Shaping an antibody Fv against an ANTAR domain-containing protein

One arginine of the target lies where the antibody's two chains meet, within reach of both. It belongs to a largely helical site on an ANTAR domain-containing protein from Acidobacteriota. All structures and outcomes described here are computed, and none has been checked by experiment.

Target sequence: MEEALKPRPTQEEIDEESRRMRQLRISVELALGVIAQGQLNYEQAVELLQATRRCALELFPGKERAFDLIIQPRFRRLMNEIYRVQ

Starting design: VH: EVQLVESGGGVVQPGRSLRLSCAASGFNFDDYGMHWVRQAPGKGLEWVAVIIAFDDTTYYADSVKGRFTISRDNSKSTLYLQMNNLRAEDTAVYYCAREDFGPSTSSPFPVAYFKYWGQGTLVTVSS VL: QSVLTQPPSVSAAPGQKVTISCSGSSSNIGKLPVSWYQQLPGTAPKLLIYDDSNRPSGIPDRFSGSKSGTSATLGITGLQTGDEADYYCGTFDLSIDSLVFGGGTKLTVL

Predicted structure:
């Protein structure tokens, strides 16, 4: 019985990905924290989101879709809470 | 109240084109990502496409990529789906849905969920 | 060919409890929040649960959601004939970078 073959990452590659994931999580949490302090205007918050996106894509090239669908919504939700009244 | 109303469905031959519309009201339309989700007769839900709020970047399911185009006109609060080169497997009810996300403290990586859906519009691709 | 697997059907008597499973993987349910939808015949889906276990306003507490490992579960207690519907789980999958739904479960109330 043949299993579908994918290249197995080495343990060093797994550890490096984990380090990049931690760095990304920290960068995202810091950026959200800055926005949550409420001292940025909307334009400055958008610029911080874009800077965070650039940093994320340096860590994980080719993951634009994942960033835009699972990370960017955290920023948009927070920014709607701060800058918009519904 | 939030309302979404799809229109533009119909019967078309394979290879032809059709354009769906979704009229939105009751919210600031350009502040939300908007999605198309389809359901073939007697089958389950399949995500089709999104146009995201921030910069109107678009993403597509592989099954429709290159044939379908999602767009919107924020001045008319209307979402569109241009469907080209239609195939029999595109036969489905097409729903528009507004993305929503939980509170900022509930998950470190939120995933869109859909509280508001339109009633759907049927597209039948048949000879 | 959903990456999220649900039983095709479940059934129970009025007043009873039923659970509906949604089996995924570490690329979806294992890392990301799950939502659940009810679809009554001839209608659009209705959100029941978001972020694994939260109920939106207007959903009674006899609907519950939970997650363990790479599986999510919708629980429905005090079954009513009006609960007869199709039920779908949904989330994002990191391997294909796409929103995904389970294949659906038909609930029959006997």
């Amino acid at each position: 019985m043949e299993e579908a073959l994918k290249p197995r990452p080495t343990q060093e590659e797994i550890d490096e990905e984990s380090r990049r994931m931690r760095q990304l999580r920290i960068s995202v949490e810091l950026a959200l924290g800055v926005i949550a302090q409420g001292q940025l205007n909307y334009e400055q918050a958008v610029e911080l989101l874009q800077a965070t996106r650039r940093c994320a894509l340096e860590l994980f090239p080719g993951k634009e879709r994942a960033f835009d669908l699972i990370i960017q919504p955290r920023f948009r939700r927070l920014m709607n809470e701060i800058y918009r009244v519904q | 109240e939030v309302q979404l109303v799809e229109s533009g469905g119909g019967v078309v031959q394979p290879g032809r084109s059709l354009r769906l519309s979704c009229a939105a009201s009751g919210f600031n339309f350009d502040d939300y990502g908007m999605h198309w989700v389809r359901q073939a007769p007697g089958k389950g839900l399949e995500w089709v496409a999104v146009i995201i709020a921030f910069d109107d970047t678009t993403y597509y399911a592989d099954s429709v990529k290159g044939r379908f185009t999602i767009s919107r006109d924020n001045s008319k609060s209307t979402l569109y789906l241009q469907m080209n080169n239609l195939r029999a497997e595109d036969t489905a009810v097409y729903y528009c849905a507004r993305e929503d996300f939980g509170p900022s403290t509930s998950s470190p990586f939120p995933v869109a969920y859909f509280k508001y859906w339109g009633q759907g519009t049927l597209v039948t691709v048949s000879s | 060919q959903s990456v999220l697997t649900q039983p095709p059907s479940v059934s129970a008597a009025p007043g009873q409890k039923v659970t509906i499973s949604c089996s995924g993987s570490s690329s979806n349910i294992g890392k990301l929040p799950v939502s659940w939808y009810q679809q009554l015949p001839g209608t659009a889906p209705k959100l029941l649960i978001y972020d694994d276990s939260n109920r939106p306003s207007g959903i009674p507490d006899r609907f519950s959601g939970s997650k363990s490992g790479t599986s999510a579960t919708l629980g429905i207690t005090g079954l009513q004939t009006g609960d007869e519907a199709d039920y779908y789980c949904g989330t994002f999958d990191l391997s294909i970078d796409s929103l995904v739904f389970g294949g659906g479960t038909k609930l029959t109330v006997l």

Binder residues carry the prefix HC (heavy chain) or LC (light chain), and residues without a prefix are the target's. Numbering runs sequentially along each chain rather than following an antibody scheme.

The shared arginine is R65, which meets HC W47, HC Y59, HC Y60 and LC D97. Nearby, LC F92 covers A66, L69 and I70. HC F54 rests against V46, L49 and Q72, while CDR-H3 runs along I71, P73, R74 and R77. Each step makes one mutation in the best design so far and is judged against that design.

Step 1. Changing G to Y at position 102 of HC is computed to be unfavorable. This CDR-H3 glycine makes a backbone hydrogen bond to R77, whereas the tyrosine variant has no reliable modelled pose. A large ring may be hard to fit here, but its contacts cannot be read.

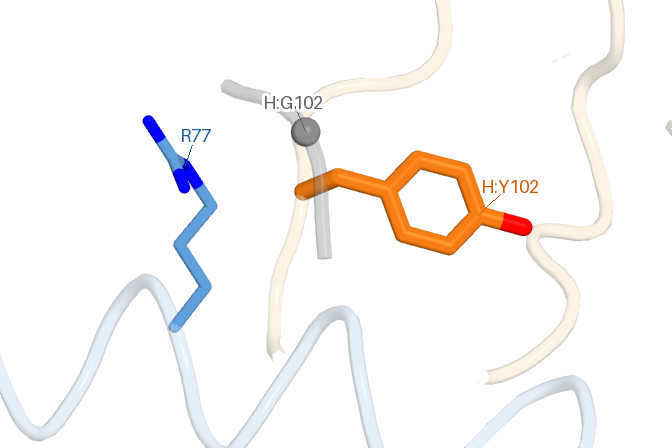
G to Y at HC position 102 beside target R77, with the old side chain gray, the new one orange and target residues blue. These views use one predicted model apiece and draw its polar contacts as dashes; the discussion ignores those that don't recur across predictions.

Step 2. With S to P at position 98 of LC, the design is predicted to bind much more weakly. The serine, in CDR-L3, only grazes R65, and with proline the complex cannot be placed with confidence. Proline restricts the backbone and lacks an amide hydrogen, so it may distort the loop that presents LC D97.

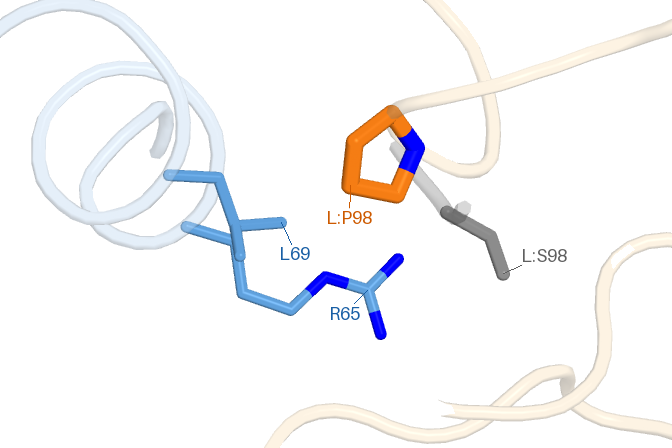
S to P at LC position 98, with target R65 and L69.

Step 3. The mutation F to A at position 92 of LC is computed to be unfavorable. The CDR-L3 phenylalanine lies across the nonpolar patch of A66, L69 and I70. Alanine leaves the pose uncertain, probably because a methyl group covers too little of that patch.

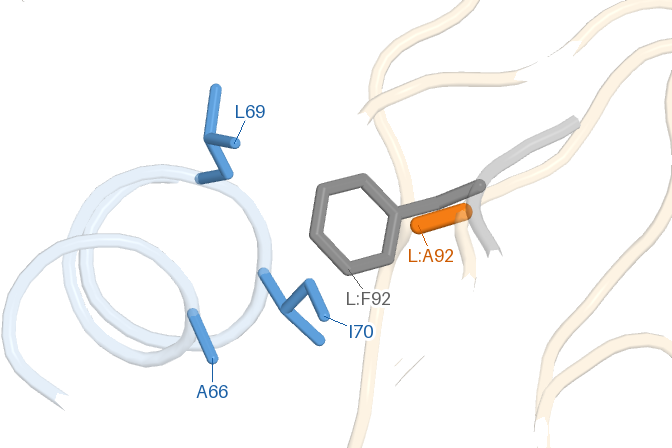
F to A at LC position 92, with target A66, L69 and I70.

Step 4. Replacing G with D at position 102 of HC leaves predicted binding about the same. The backbone hydrogen bond to R77 goes, and the aspartate finds no lasting partner. Elsewhere, HC V50 gains contact with L69, HC F101 with R74 and HC F109 with M21, while LC D97 loses its salt bridge to K63. These shifts may cancel. The position evidently tolerates some side chains, but the starting design remains the best design so far.

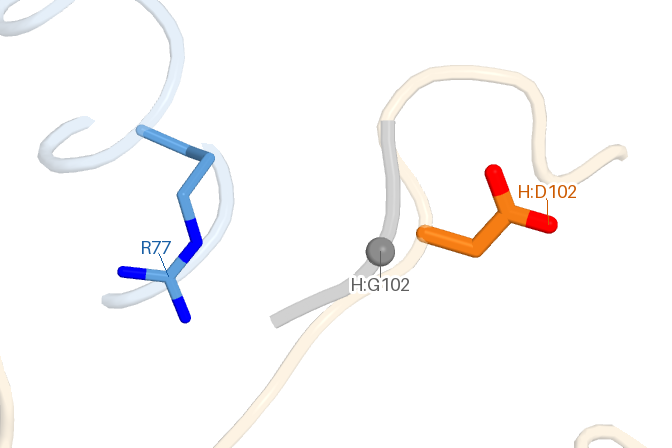
G to D at HC position 102, with target R77.

Step 5. A design with T to W at position 57 of HC is predicted to bind more weakly. The CDR-H2 threonine makes only glancing contact with D68, and the tryptophan variant yields no trustworthy pose. Crowding is a plausible cause, since a lightly engaged residue need not have empty space around it.

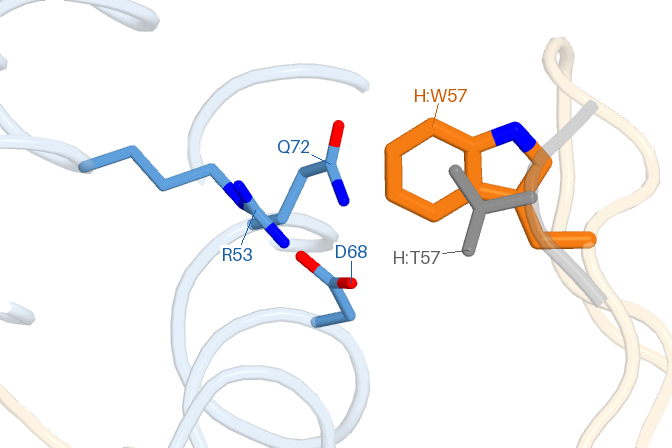
T to W at HC position 57, with target R53, D68 and Q72.

Step 6. The mutation P to I at position 108 of HC is computed to be strongly favorable. The CDR-H3 proline offers a backbone hydrogen bond to R74, whereas isoleucine leans against R25. HC F109 now also reaches M21, HC P110 meets I70, and LC I96 gains a backbone hydrogen bond to R65. A branched nonpolar side chain can suit the hydrocarbon stem of an arginine, and removing proline may let the loop settle more closely. This becomes the best design so far, and HC I108 is carried forward.

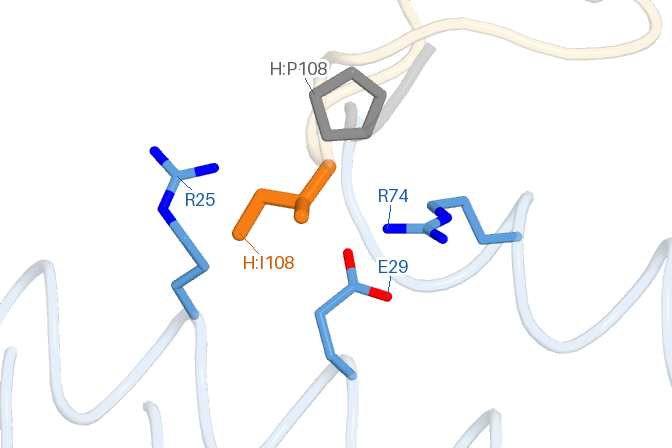
P to I at HC position 108, with target R25, E29 and R74.

Step 7. After F to Y at position 54 of HC, the design is predicted to bind far more weakly. The CDR-H2 phenylalanine nestles among V46, L49, Q72 and R76. Tyrosine leaves the first three, lying against R76 and N80 and hydrogen bonding to the R76 backbone. HC D31 gains contact with N80, and LC K31 forms a salt bridge with E17. The hydroxyl probably suits the nonpolar surface poorly, and the new contacts do not appear to repay its loss.

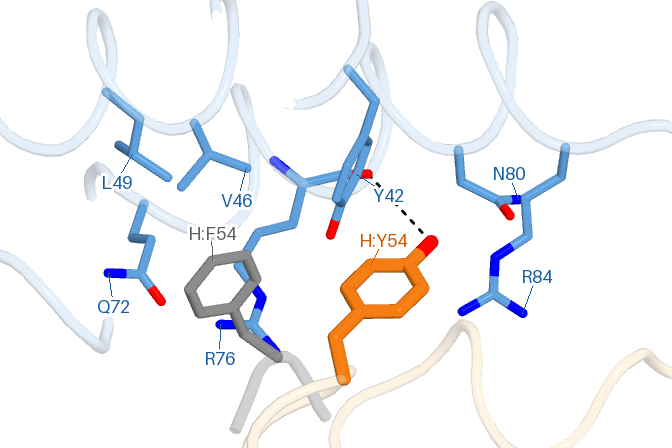
F to Y at HC position 54, with target Y42, V46, L49, Q72, R76, N80 and R84.

Step 8. Changing F to D at position 101 of HC is computed to be roughly neutral. This CDR-H3 residue trades ring contact with P73 for a salt bridge to R76 and a hydrogen bond to N80. HC Y32 meets R76, the HC A53 backbone hydrogen bonds to Q72, and HC Y59 hydrogen bonds to R53. In exchange, HC A53 leaves R76, HC G102 loses its bond to R77, and HC P110 leaves I70. The two arrangements seem comparable, and phenylalanine stays.

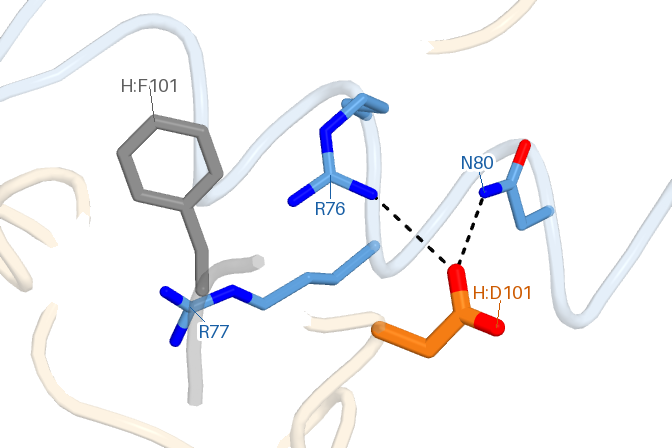
F to D at HC position 101, with the old binder laid onto the new pose and target R76, R77 and N80 drawn.

Step 9. The mutation F to G at position 92 of LC is computed to be strongly unfavorable. Glycine removes the side chain covering A66, L69 and I70, and no dependable pose results. Together with alanine in step 3, this suggests that the patch needs a bulky nonpolar partner.

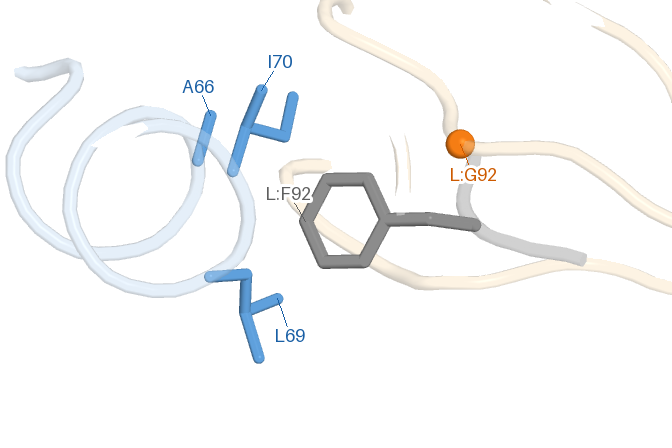
F to G at LC position 92, with target A66, L69 and I70.

Step 10. With Y to H at position 59 of HC, the antibody is predicted to bind more weakly. The CDR-H2 tyrosine lies against R65, D68 and L69 and hydrogen bonds to D68. Histidine keeps that bond and the R65 and D68 contacts, but exchanges L69 for E64. HC D62 gains a salt bridge to R65, while HC F54 loses Q72. The smaller, more polar ring may fill the space less well.

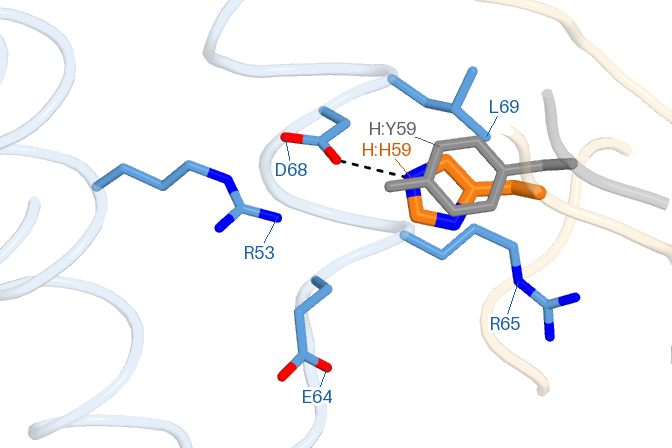
Y to H at HC position 59, with target R53, E64, R65, D68 and L69.

Step 11. Substituting A to K at position 53 of HC is computed to be highly unfavorable. The CDR-H2 alanine sits against R76, whereas lysine loses that contact and merely brushes N80 and Q86. A long, positive side chain is probably a poor fit beside this arginine.

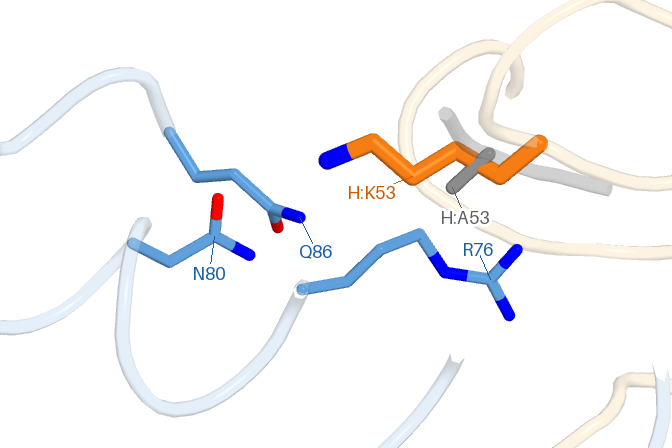
A to K at HC position 53, with target R76, N80 and Q86.

Step 12. A design with L to H at position 94 of LC is predicted to bind much more weakly. Both residues make the same backbone hydrogen bond from CDR-L3 to K63, and HC F109 loses contact with I70. So small a difference does not readily explain so large an effect.

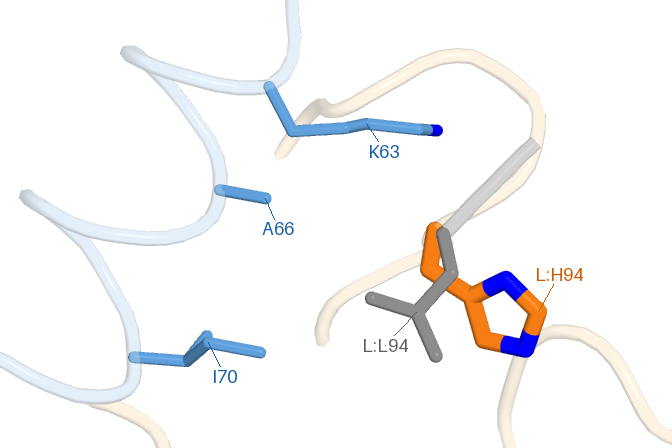
L to H at LC position 94, with target K63, A66 and I70.

Step 13. The mutation L to G at position 32 of LC is computed to be very unfavorable. The CDR-L1 leucine just reaches I70, while glycine makes no consistent contact with the target. HC G102 also loses its hydrogen bond to R77. Leucine may help support the neighboring loops, although its slight direct contact does not account for the result.

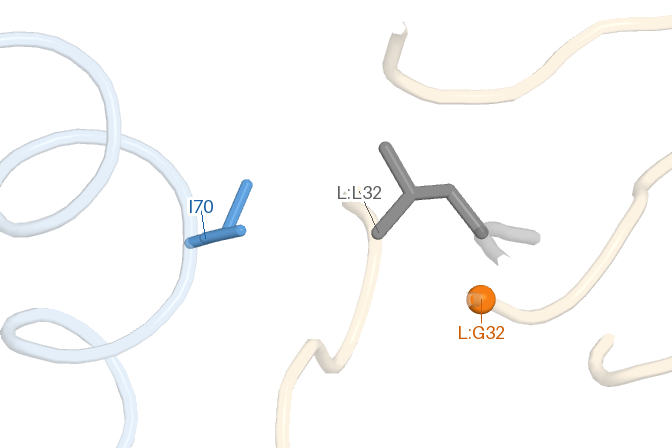
L to G at LC position 32, with target I70.

Step 14. Changing Y to F at position 59 of HC gives a design predicted to bind far more weakly. The ring still meets R65, D68 and L69, but without a hydroxyl it cannot hydrogen bond to D68. HC F54 also leaves V46, and HC K65 comes close to the like-charged R65. Histidine kept the D68 bond and cost less, which suggests that this bond matters and that tyrosine best combines it with ring contact.

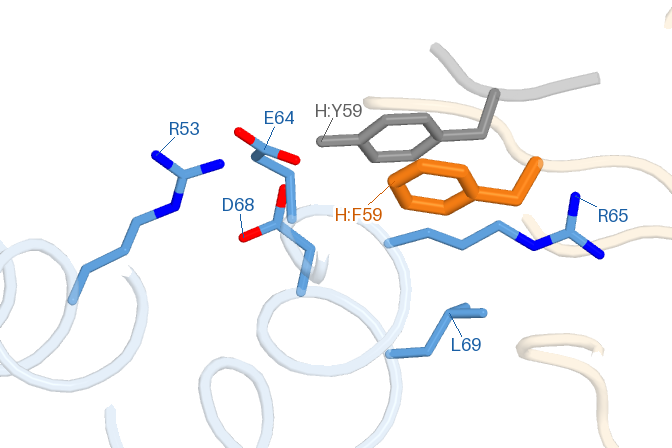
Y to F at HC position 59, with target R53, E64, R65, D68 and L69.

Step 15. The mutation F to S at position 101 of HC is computed to be strongly unfavorable. Serine still touches P73, hydrogen bonds to its backbone and reaches R77. HC Y59 gains a bond to the E64 backbone, HC A112 a backbone bond with L69, and HC F109 contact with R25. However, HC F109 leaves M21, HC A53 leaves R76 and HC P110 leaves I70. Aspartate may have offset the missing ring through its salt bridge, an option that serine lacks.

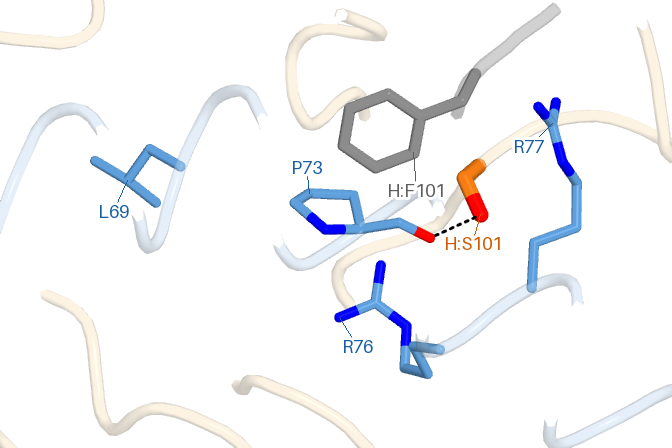
F to S at HC position 101, with target L69, P73, R76 and R77.

Step 16. With D to F at position 97 of LC, the design is predicted to bind much more weakly. The CDR-L3 aspartate lies against K63, forms a salt bridge with it and makes a backbone hydrogen bond to R65. The phenylalanine variant has no well-defined pose, so lost charge and added bulk are both possible causes.

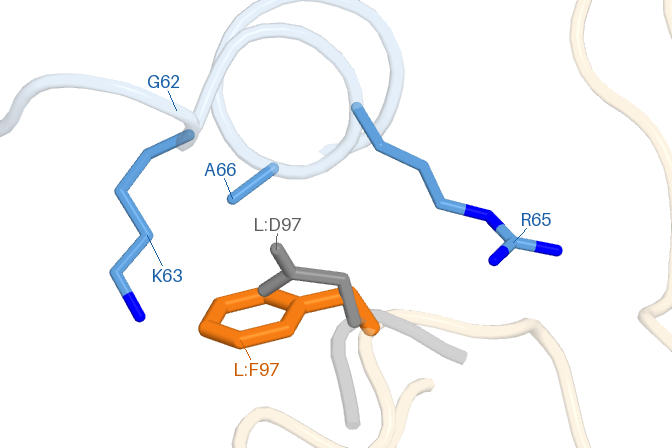
D to F at LC position 97, with target G62, K63, R65 and A66.

Step 17. Changing D to N at position 97 of LC is computed to be highly unfavorable. Asparagine keeps the backbone bond to R65, rests against that residue and hydrogen bonds to the A66 backbone. The K63 salt bridge disappears, as does the bond from LC I96 to R65. Because the two side chains are similar in size, negative charge is probably what suits this basic spot, although step 4 lost the bridge itself without a net penalty.

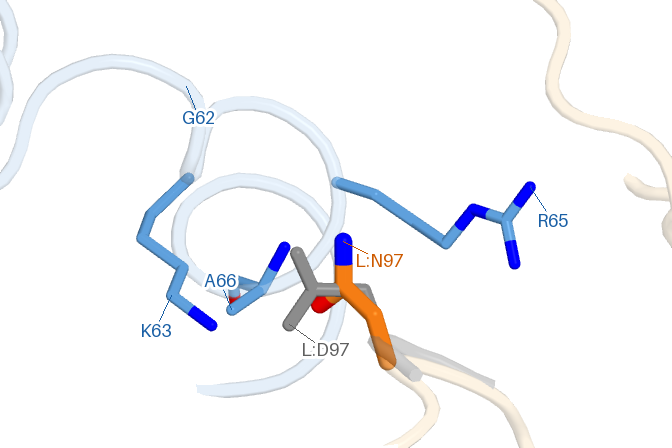
D to N at LC position 97, with target G62, K63, R65 and A66.

Step 18. After P to E at position 110 of HC, the design is predicted to bind more tightly. The CDR-H3 proline lies against I70 and R74. Glutamate keeps the R74 contact, forms a salt bridge with R77 and makes a backbone-to-backbone hydrogen bond with I70. HC S107 also gains a backbone bond to R74, and HC I108 reaches L24. Both the negative charge and the freed backbone amide may contribute. This becomes the best design so far.

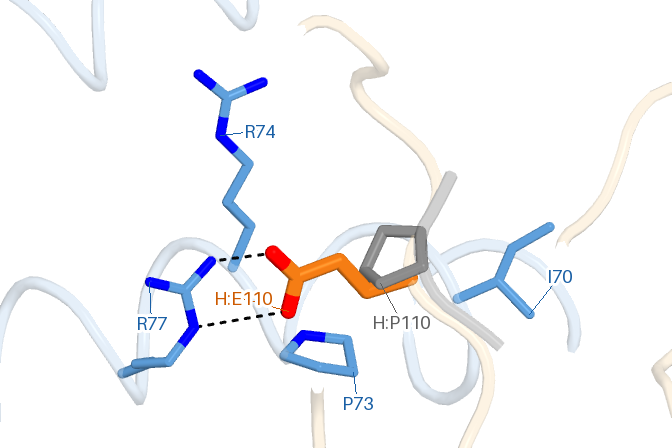
P to E at HC position 110, with target I70, P73, R74 and R77.

The best design overall carries two HC mutations, P to I at position 108 and P to E at position 110. It is predicted to bind much more tightly than the starting design, and its interface is modelled with confidence.

Final design: VH: EVQLVESGGGVVQPGRSLRLSCAASGFNFDDYGMHWVRQAPGKGLEWVAVIIAFDDTTYYADSVKGRFTISRDNSKSTLYLQMNNLRAEDTAVYYCAREDFGPSTSSIFEVAYFKYWGQGTLVTVSS VL: QSVLTQPPSVSAAPGQKVTISCSGSSSNIGKLPVSWYQQLPGTAPKLLIYDDSNRPSGIPDRFSGSKSGTSATLGITGLQTGDEADYYCGTFDLSIDSLVFGGGTKLTVL

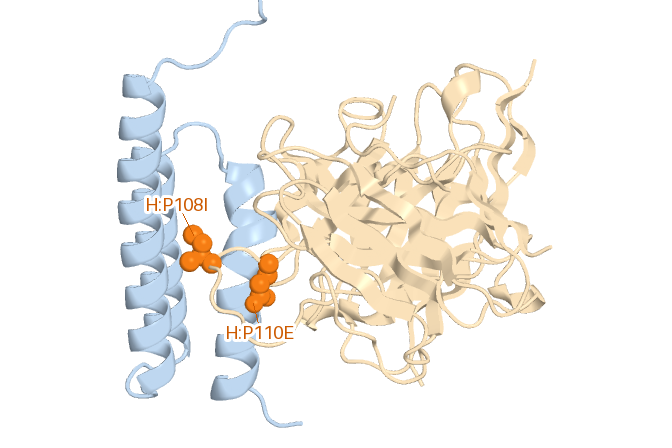
The whole final complex, with the target pale blue, the binder pale orange and the side chains that differ from the start as orange spheres.

The predictions favor a binder that covers this target's nonpolar patches and places acidic residues beside its basic ones. The favored nonpolar partners are HC F54 for V46 and L49, LC F92 for A66, L69 and I70, and HC I108 for L24, R25, V28 and E29. HC F109 adds cover over M21, I70 and I71. The favored acids are LC D97 beside K63 and HC E110 beside R77, and in the final model HC E99 pairs with R76 and HC D31 with R84. HC position 59 does best with tyrosine, which both lies against R65 and hydrogen bonds to D68, while HC position 101 accepts phenylalanine or aspartate.

The predictions disfavor shrinking LC F92, LC L32 or HC F101 to a very small neutral residue, removing the charge of LC D97, and adding a hydroxyl to HC F54. They also argue against lysine at HC position 53, large rings at HC positions 57 and 102, histidine at LC position 94 and proline at LC position 98.